Nanobody variants against an acyl-CoA thioesterase

The target is an acyl-CoA thioesterase from Sphingomonadaceae: MTAEFAHFHSFRVRFAEVDAQAVVFNSRYLEYADIVLTEFMRAADVPILGPDSFEMHVVQANVQYRQPLRLDDAVEGWMRIDRIGRSSIAFEVELRPAGTAMASAVIVLHYVHVDLATGKSAEIPPMIRARLESCPAGR

The starting nanobody, numbered sequentially rather than by an antibody scheme: EVQLVESGGGLVQPGRSLTLSCAASGPTSTYVIMGWYRQAPGKQRELVAAILEEYTAYADSVKGRFTISRDNAKNSIYLQMNSLRPEDTALYYCARRPAFLGGPLYWGQGTQVTVSS

In silico complex, binder last:
């Protein structure tokens, strides 16, 4: 059974984010996804700041550009956990025009948890896994 | 390239206060973590405080004494350091990074804080 998407962030595309044709630069899509992921982590009560922050390293990002996003577009960031393994997590982010279920962009982010003391991949702490899995949107 | 300039360091007596400032210039992203790190002689650089939007976090050694704040209009962050101790003596660095993308970690040049009699 596939986990359901939930809404974590809303924004409006700003002038600094678009090219001369008022179309969002491709690199901004990953920044949008980063914000959506950050808001998910806050909702899941996973530490993202300070010495206790949960460390993840991105190992792959895939972006599907279905429809362009343009200046002043109202956009909703929707997300789910696609897969959570021993040390790895895949998040799926949809950027949807406000009021629709159709994604203008789909972004899949693959992360690995790293133990800072060793510099190596490590098992996701059980408490962090439980918080990620119990977040209402990520079941 | 983002440039970070710290100011406000100096020599102060134990128990006194000091405010550090960090001004950012150059191309900026809209949603970033900023923070203060410090490095004492012979020690590794350590996180002191971090801020993302309204959310803050502190090292245990400074909780209740230090406060990080941000002024978005000035593209600046501040560190209010109260009840300073000799152990707070260090070179203090401002830093800036995205939350999870692993983008560049920008550092300032550092400002020295010395707490002694």
């Amino acid at each position: 059974m596939t986990a359901e998407f939930a809404h974590f962030h809303s924004f409006r595309v700003r002038f600094a984010e678009v090219d001369a044709q008022a179309v969002v630069f491709n690199s901004r899509y990953l920044e949008y996804a980063d914000i959506v992921l950050t808001e998910f982590m806050r909702a899941a009560d996973v530490p993202i700041l300070g010495p206790d922050s949960f460390e993840m390293h991105v190992v792959q990002a895939n972006v599907q550009y279905r429809q362009p996003l343009r200046l002043d577009d109202a956009v909703e960031g929707w997300m789910r956990i696609d897969r959570i393994g021993r040390s790895s997590i895949a998040f799926e982010v949809e950027l949807r025009p406000a009021g629709t279920a159709m994604a203008s962009a789909v972004i899949v982010l693959h992360y690995v948890h790293v133990d800072l003391a060793t510099g190596k991949s490590a098992e996701i702490p059980p408490m962090i896994r439980a918080r990620l899995e119990s977040c209402p949107a990520g079941r | 390239e983002v440039q970070l300039v710290e100011s406000g360091g100096g020599l102060v007596q134990p128990g006194r206060s000091l405010t550090l400032s960090c001004a950012a210039s150059g191309p900026t992203s809209t949603y970033v973590i900023m923070g203060w790190y410090r490095q004492a002689p012979g020690k590794q650089r350590e996180l002191v405080a971090a801020i993302l939007e309204e959310y803050t976090a502190y090292a245990d050694s400074v909780k209740g004494r230090f406060t990080i704040s941000r002024d978005n209009a000035k593209n600046s962050i501040y560190l209010q350091m109260n009840s300073l101790r000799p152990e707070d003596t260090a070179l203090y660095y401002c830093a800036r990074r995205p939350a999870f993308l692993g983008g560049p970690l920008y550092w300032g040049q550092g400002t020295q804080v010395t707490v002694s009699s």

All structures and binding outcomes here are computed predictions, not measurements.

The first mutant changes the nanobody's serine 29 to threonine and phenylalanine 100 to isoleucine, and is predicted to bind worse. In the start, Phe100 of CDR3 nestles among target Leu37, Thr38, Met41, Ile48, Met56 and Tyr111. Isoleucine may fill this largely hydrophobic pocket poorly, but there is no reliable pose to check. The start remains the reference, the best design so far, on which each mutant is built.

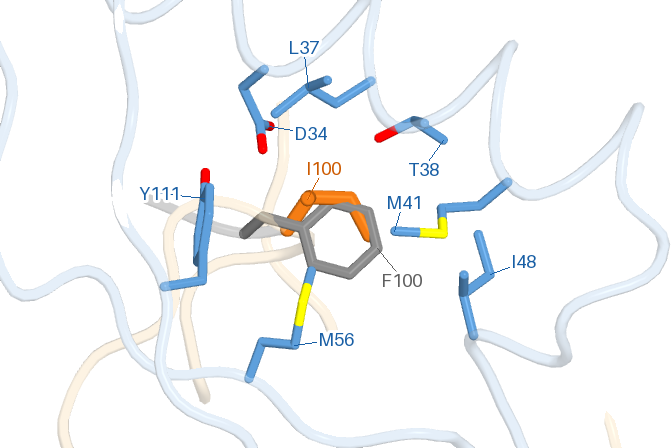
Phenylalanine 100 (gray) to isoleucine (orange), with target residues including Leu37, Met41, Met56 and Tyr111 in blue. Each close-up shows one of several predicted models, with close polar atoms joined by dashes; the description keeps to bonds found in a majority of the models.

Changing tyrosine 31 to histidine in CDR1 makes predicted binding stronger. Both rings lie against target Ile35 and Thr38, but histidine trades a hydrogen bond to Glu39 for one to Thr38 and also meets Asp34. The smaller polar ring may fit this helix better, although binder Leu101 loses a backbone hydrogen bond. This becomes the reference.

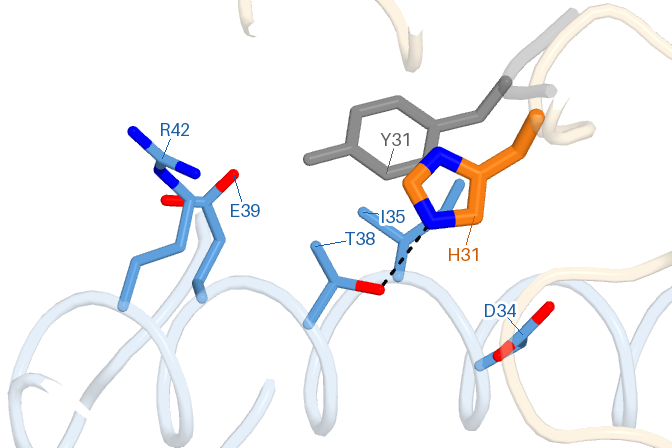
Tyrosine 31 to histidine, beside target Asp34, Ile35, Thr38 and Glu39.

With tyrosine 55 to glutamine and alanine 99 to valine, the nanobody outperforms the reference in silico, and both replacements are kept. In CDR2, Gln55 preserves a hydrogen bond to target Arg42 while settling against Ile48 and Leu49. Binder Glu53 gains a salt bridge to Arg42, and position 99 still only grazes the target. The contacts point to CDR2, though neither replacement is tested alone.

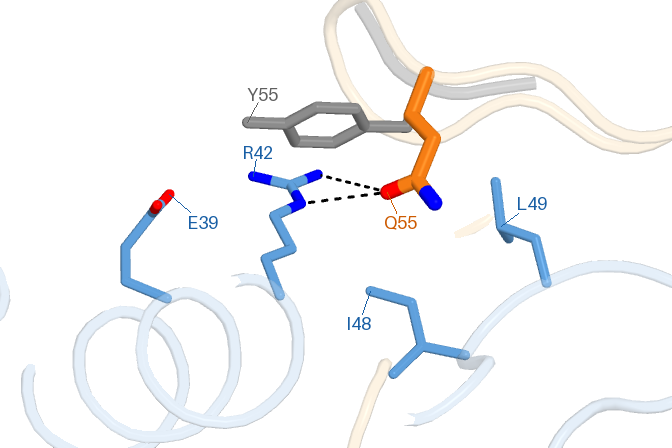
Tyrosine 55 to glutamine, with target Arg42, Ile48 and Leu49.

Next come histidine 31 to tyrosine, glutamine 55 to arginine and alanine 57 to serine. Predicted binding is much weaker. Tyr31 lacks histidine's hydrogen bonds to target Asp34 and Thr38, while Ser57 stays against target Leu49. Arg55 brings positive charge beside target Arg42, which loses its salt bridge to binder Glu53, so repulsion plausibly contributes.

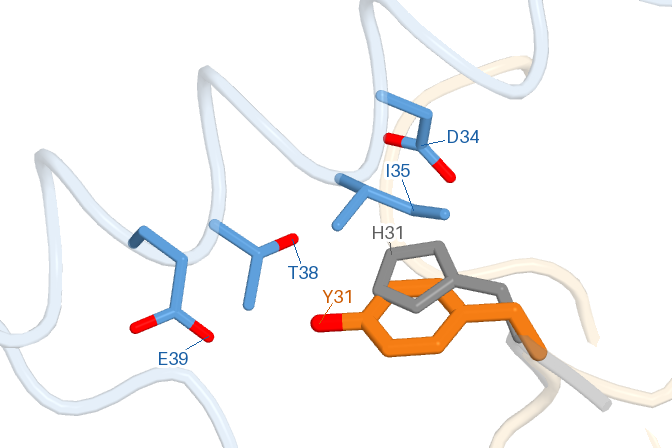
Histidine 31 to tyrosine, near target Asp34, Ile35 and Thr38.

On its own, glutamate 53 to leucine is predicted to bind more weakly. Glutamate pairs with target Arg42 despite the nearby negative Glu39, whereas leucine finds no lasting contact. Losing the salt bridge apparently costs more than relieving the repulsion saves.

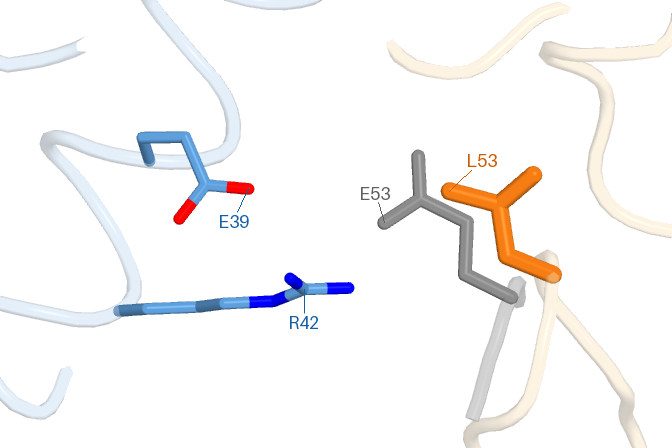
Glutamate 53 to leucine, with target Glu39 and Arg42.

A mutant combining histidine 31 to tyrosine, glutamate 53 to leucine and glycine 103 to serine is predicted to bind more tightly and becomes the reference. Tyr31 now spans target His9, Ile35, Thr38 and Glu39, hydrogen bonding to the last. Leu53 rests on target Arg42, binder Val99 gains a backbone hydrogen bond to target Asp34, and Ser103 makes no persistent contact. Two of these replacements appeared in losing mutants, so context seems to matter, and none earns the credit alone.

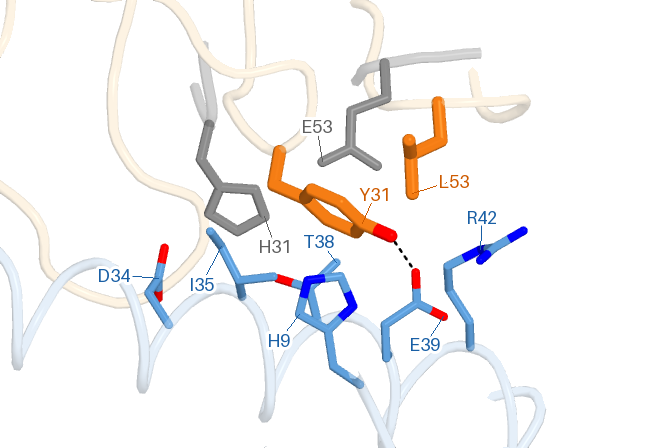
Histidine 31 to tyrosine and glutamate 53 to leucine, with target His9, Ile35, Glu39 and Arg42.

Changing proline 98 to tyrosine and phenylalanine 100 to alanine leaves predicted binding far weaker. Alanine keeps a backbone hydrogen bond to target Asp34 but gives up the ring's hydrophobic contacts and the bond to Tyr111. Position 98 only brushes the target either way, making the emptied pocket the likelier cause.

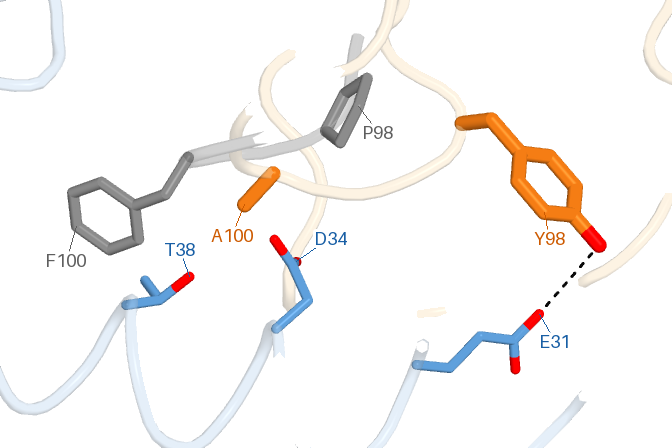
Phenylalanine 100 to alanine and proline 98 to tyrosine near target Glu31, Asp34 and Thr38, with the old binder overlaid on the new pose.

Glutamate 54 to aspartate with valine 99 to proline leaves predicted binding about the same, so the reference stands. Either acid forms a salt bridge with target Arg42. Backbone hydrogen bonds from binder positions 99 and 100 to target Asp34 and Tyr111, respectively, disappear, and the contacts do not explain why this is tolerated.

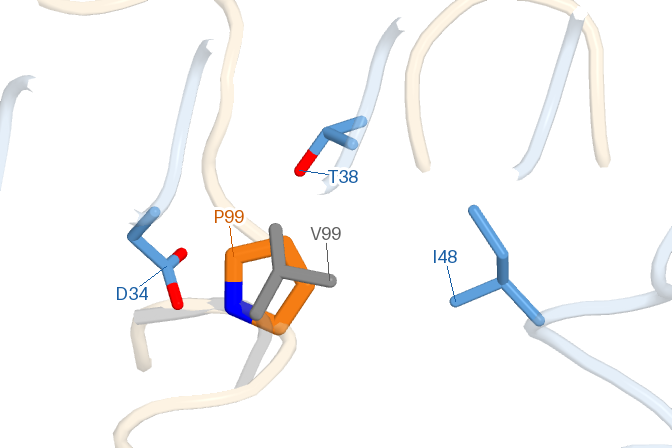
Valine 99 to proline, beside target Asp34, Thr38 and Ile48.

The mutant carrying glutamine 55 to valine and leucine 101 to lysine is predicted to bind far worse, and its placement is uncertain. In the reference, Gln55 hydrogen bonds to the backbone of target Leu49, and Leu101 touches target Leu30 and Asp34. Valine's side chain cannot make that bond, and lysine may put charge where a hydrocarbon fits better.

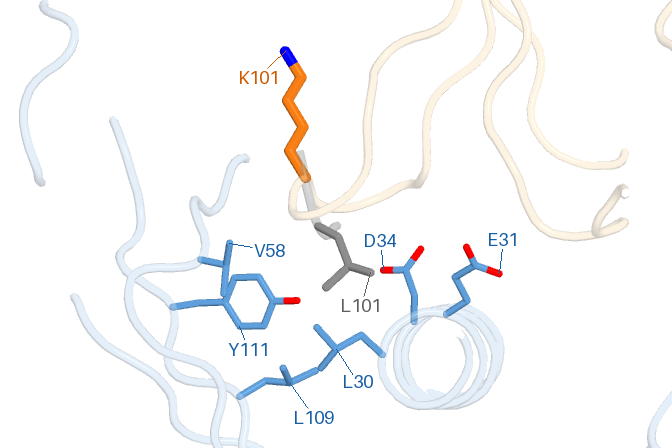
Leucine 101 to lysine, overlaid on the reference pose, near target Leu30, Glu31 and Asp34.

Pairing alanine 57 to serine with leucine 101 to isoleucine underperforms badly in silico. Ser57 only skims target Leu49, where alanine sat snugly, and Ile101 loses target Leu30 while making a backbone hydrogen bond to Asp34. Even conservative changes in polarity or branching can evidently loosen these hydrophobic contacts.

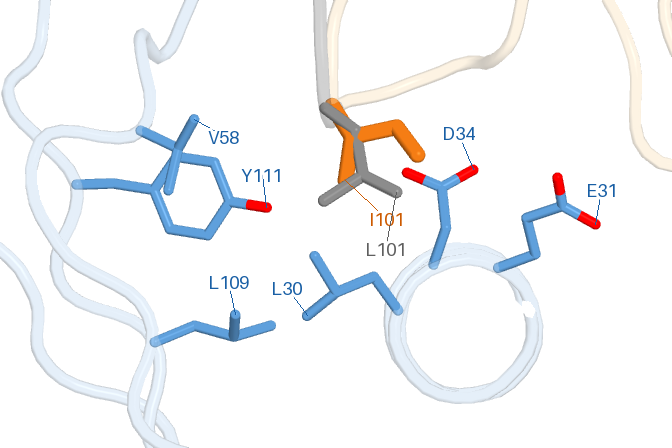
Leucine 101 to isoleucine, with target Leu30, Asp34, Val58 and Leu109.

With isoleucine 33 to asparagine, isoleucine 51 to leucine and proline 98 to serine, predicted binding is much weaker. Of the original residues, only Ile33 makes substantial contact, against target Leu49. A polar amide may suit that spot poorly, but without a dependable pose this is conjecture.

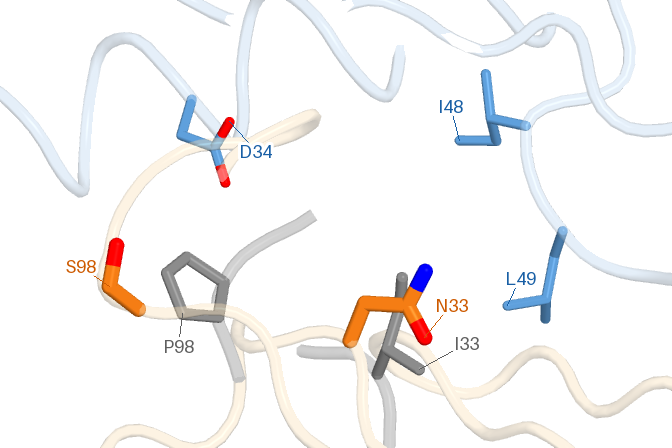
Isoleucine 33 to asparagine and proline 98 to serine, with target Asp34, Ile48 and Leu49.

The single replacement tyrosine 31 to arginine is predicted to bind far more weakly. Arginine forms a salt bridge with target Glu39, but loses the ring's contacts with His9 and Thr38 and approaches the positive Arg42. Binder Ile33 also leaves target Leu49. The new charge pair seems unable to repay those costs.

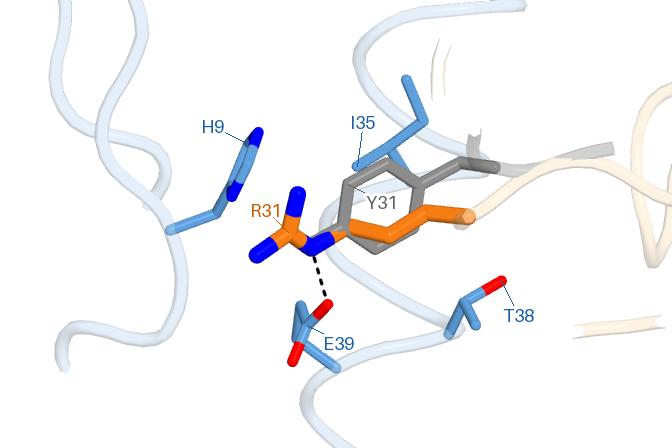
Tyrosine 31 to arginine, beside target His9, Ile35, Thr38 and Glu39.

Tyrosine 31 to phenylalanine together with glutamate 54 to isoleucine underperforms by a wide margin in silico. Without its hydroxyl, the ring loses the hydrogen bond to target Glu39. Target Arg42 loses both its salt bridge to binder Glu54 and its contact with Leu53. Either polar loss could matter.

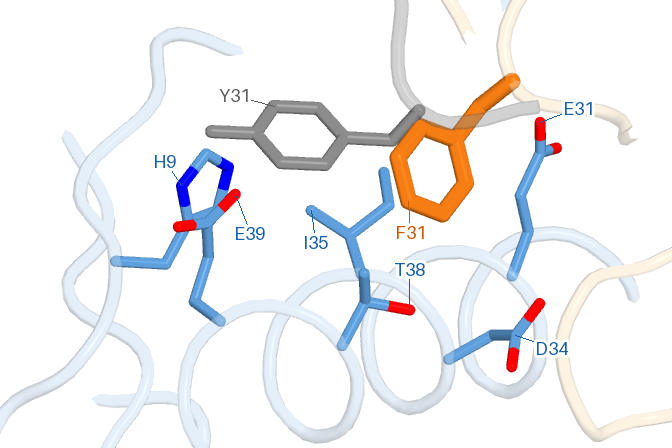
Tyrosine 31 to phenylalanine, near target Asp34, Ile35, Thr38 and Glu39.

After serine 29 to phenylalanine and tyrosine 31 to leucine, the nanobody is predicted to bind worse. Phe29 finds no stable partner. Leu31 still covers target Ile35, Thr38 and Glu39 but loses His9 and the Glu39 hydrogen bond, suggesting that hydrophobic contact alone falls short here.

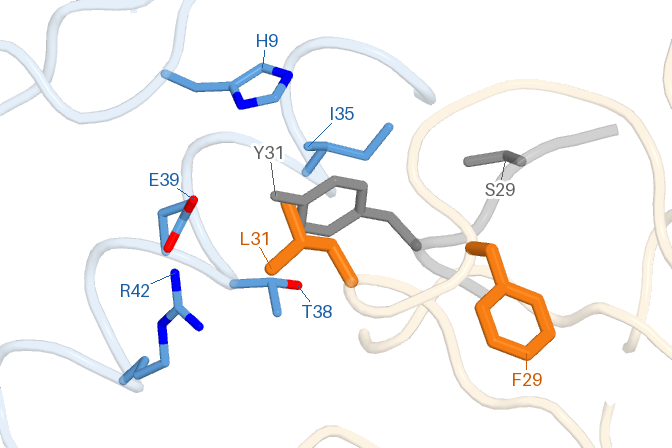
Serine 29 to phenylalanine and tyrosine 31 to leucine, with target His9, Ile35 and Glu39.

After serine 29 to tyrosine and tyrosine 31 to histidine, the nanobody is predicted to bind better, and both are kept. Where serine just brushed target Ile35, Tyr29 lies against Arg14 and Glu17 and hydrogen bonds to the latter. His31 retains target Ile35, Thr38 and the Glu39 hydrogen bond. The pair probably helps by widening the interface while preserving its hold on the helix.

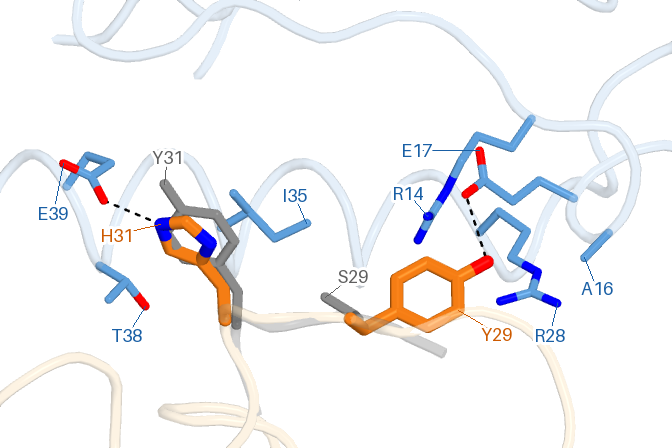
Serine 29 to tyrosine and tyrosine 31 to histidine, with target Arg14, Glu17, Ile35 and Glu39.

Combining leucine 53 to glutamine, valine 99 to asparagine and phenylalanine 100 to isoleucine makes predicted binding far weaker. Gln53 leaves target Arg42, and Asn99 loses the backbone bond to target Asp34. Ile100 reaches target Leu37 and Ile48 but not Thr38, Met41, Met56 or Tyr111. The pose shifts and CDR1 loses target Arg14, perhaps partly because the pocket is underfilled.

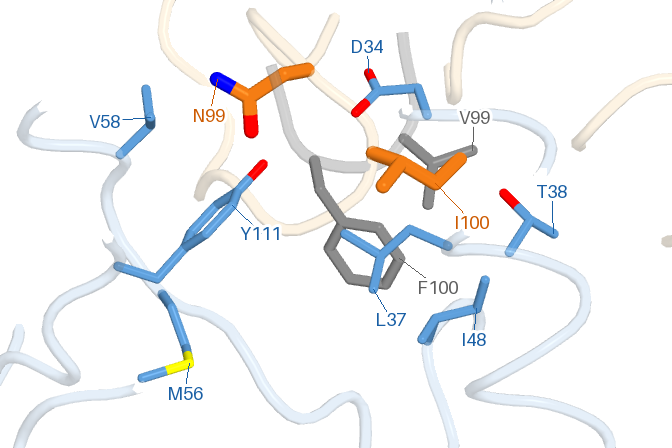
Valine 99 to asparagine and phenylalanine 100 to isoleucine, with target Asp34, Leu37, Ile48 and Tyr111.

The best design overall is therefore the reference that differs from the start by Tyr29, His31, Leu53, Gln55, Val99 and Ser103. It is predicted to bind far better than the start, with a confidently modelled interface.

Its sequence: EVQLVESGGGLVQPGRSLTLSCAASGPTYTHVIMGWYRQAPGKQRELVAAILLEQTAYADSVKGRFTISRDNAKNSIYLQMNSLRPEDTALYYCARRPVFLGSPLYWGQGTQVTVSS

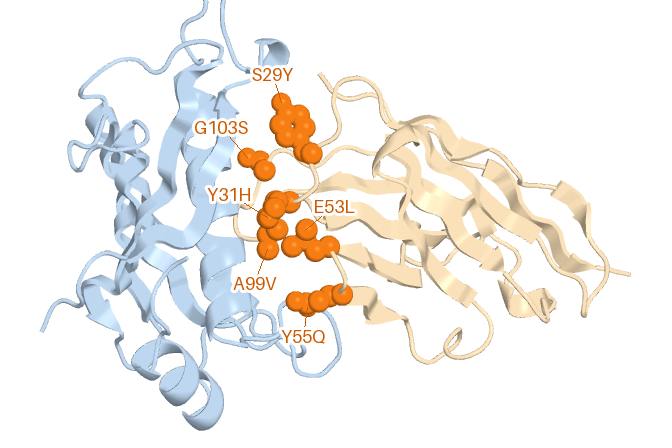
The whole final complex, with the target pale blue, the binder pale orange and side chains that differ from the start as orange spheres.

For this target, the predictions favor phenylalanine at binder position 100 to fill the hydrophobic pocket, leucine at 101 against target Leu30, and a CDR3 backbone that hydrogen bonds to target Asp34. In CDR1 they favor rings that can hydrogen bond: histidine or tyrosine at 31, depending on the neighbors, and, alongside His31, tyrosine at 29 reaching target Glu17. Target Leu49 appears best served by nonpolar binder residues at 33, 52 and 57, with Gln55 bonding to its backbone, and target Arg42 by a nearby CDR2 acid.

The predictions disfavor arginine at binder position 31. With less certainty, since these replacements came in combinations, they also argue against smaller side chains at 100, lysine or isoleucine at 101, arginine or valine at 55, and polar residues at 33 or 57.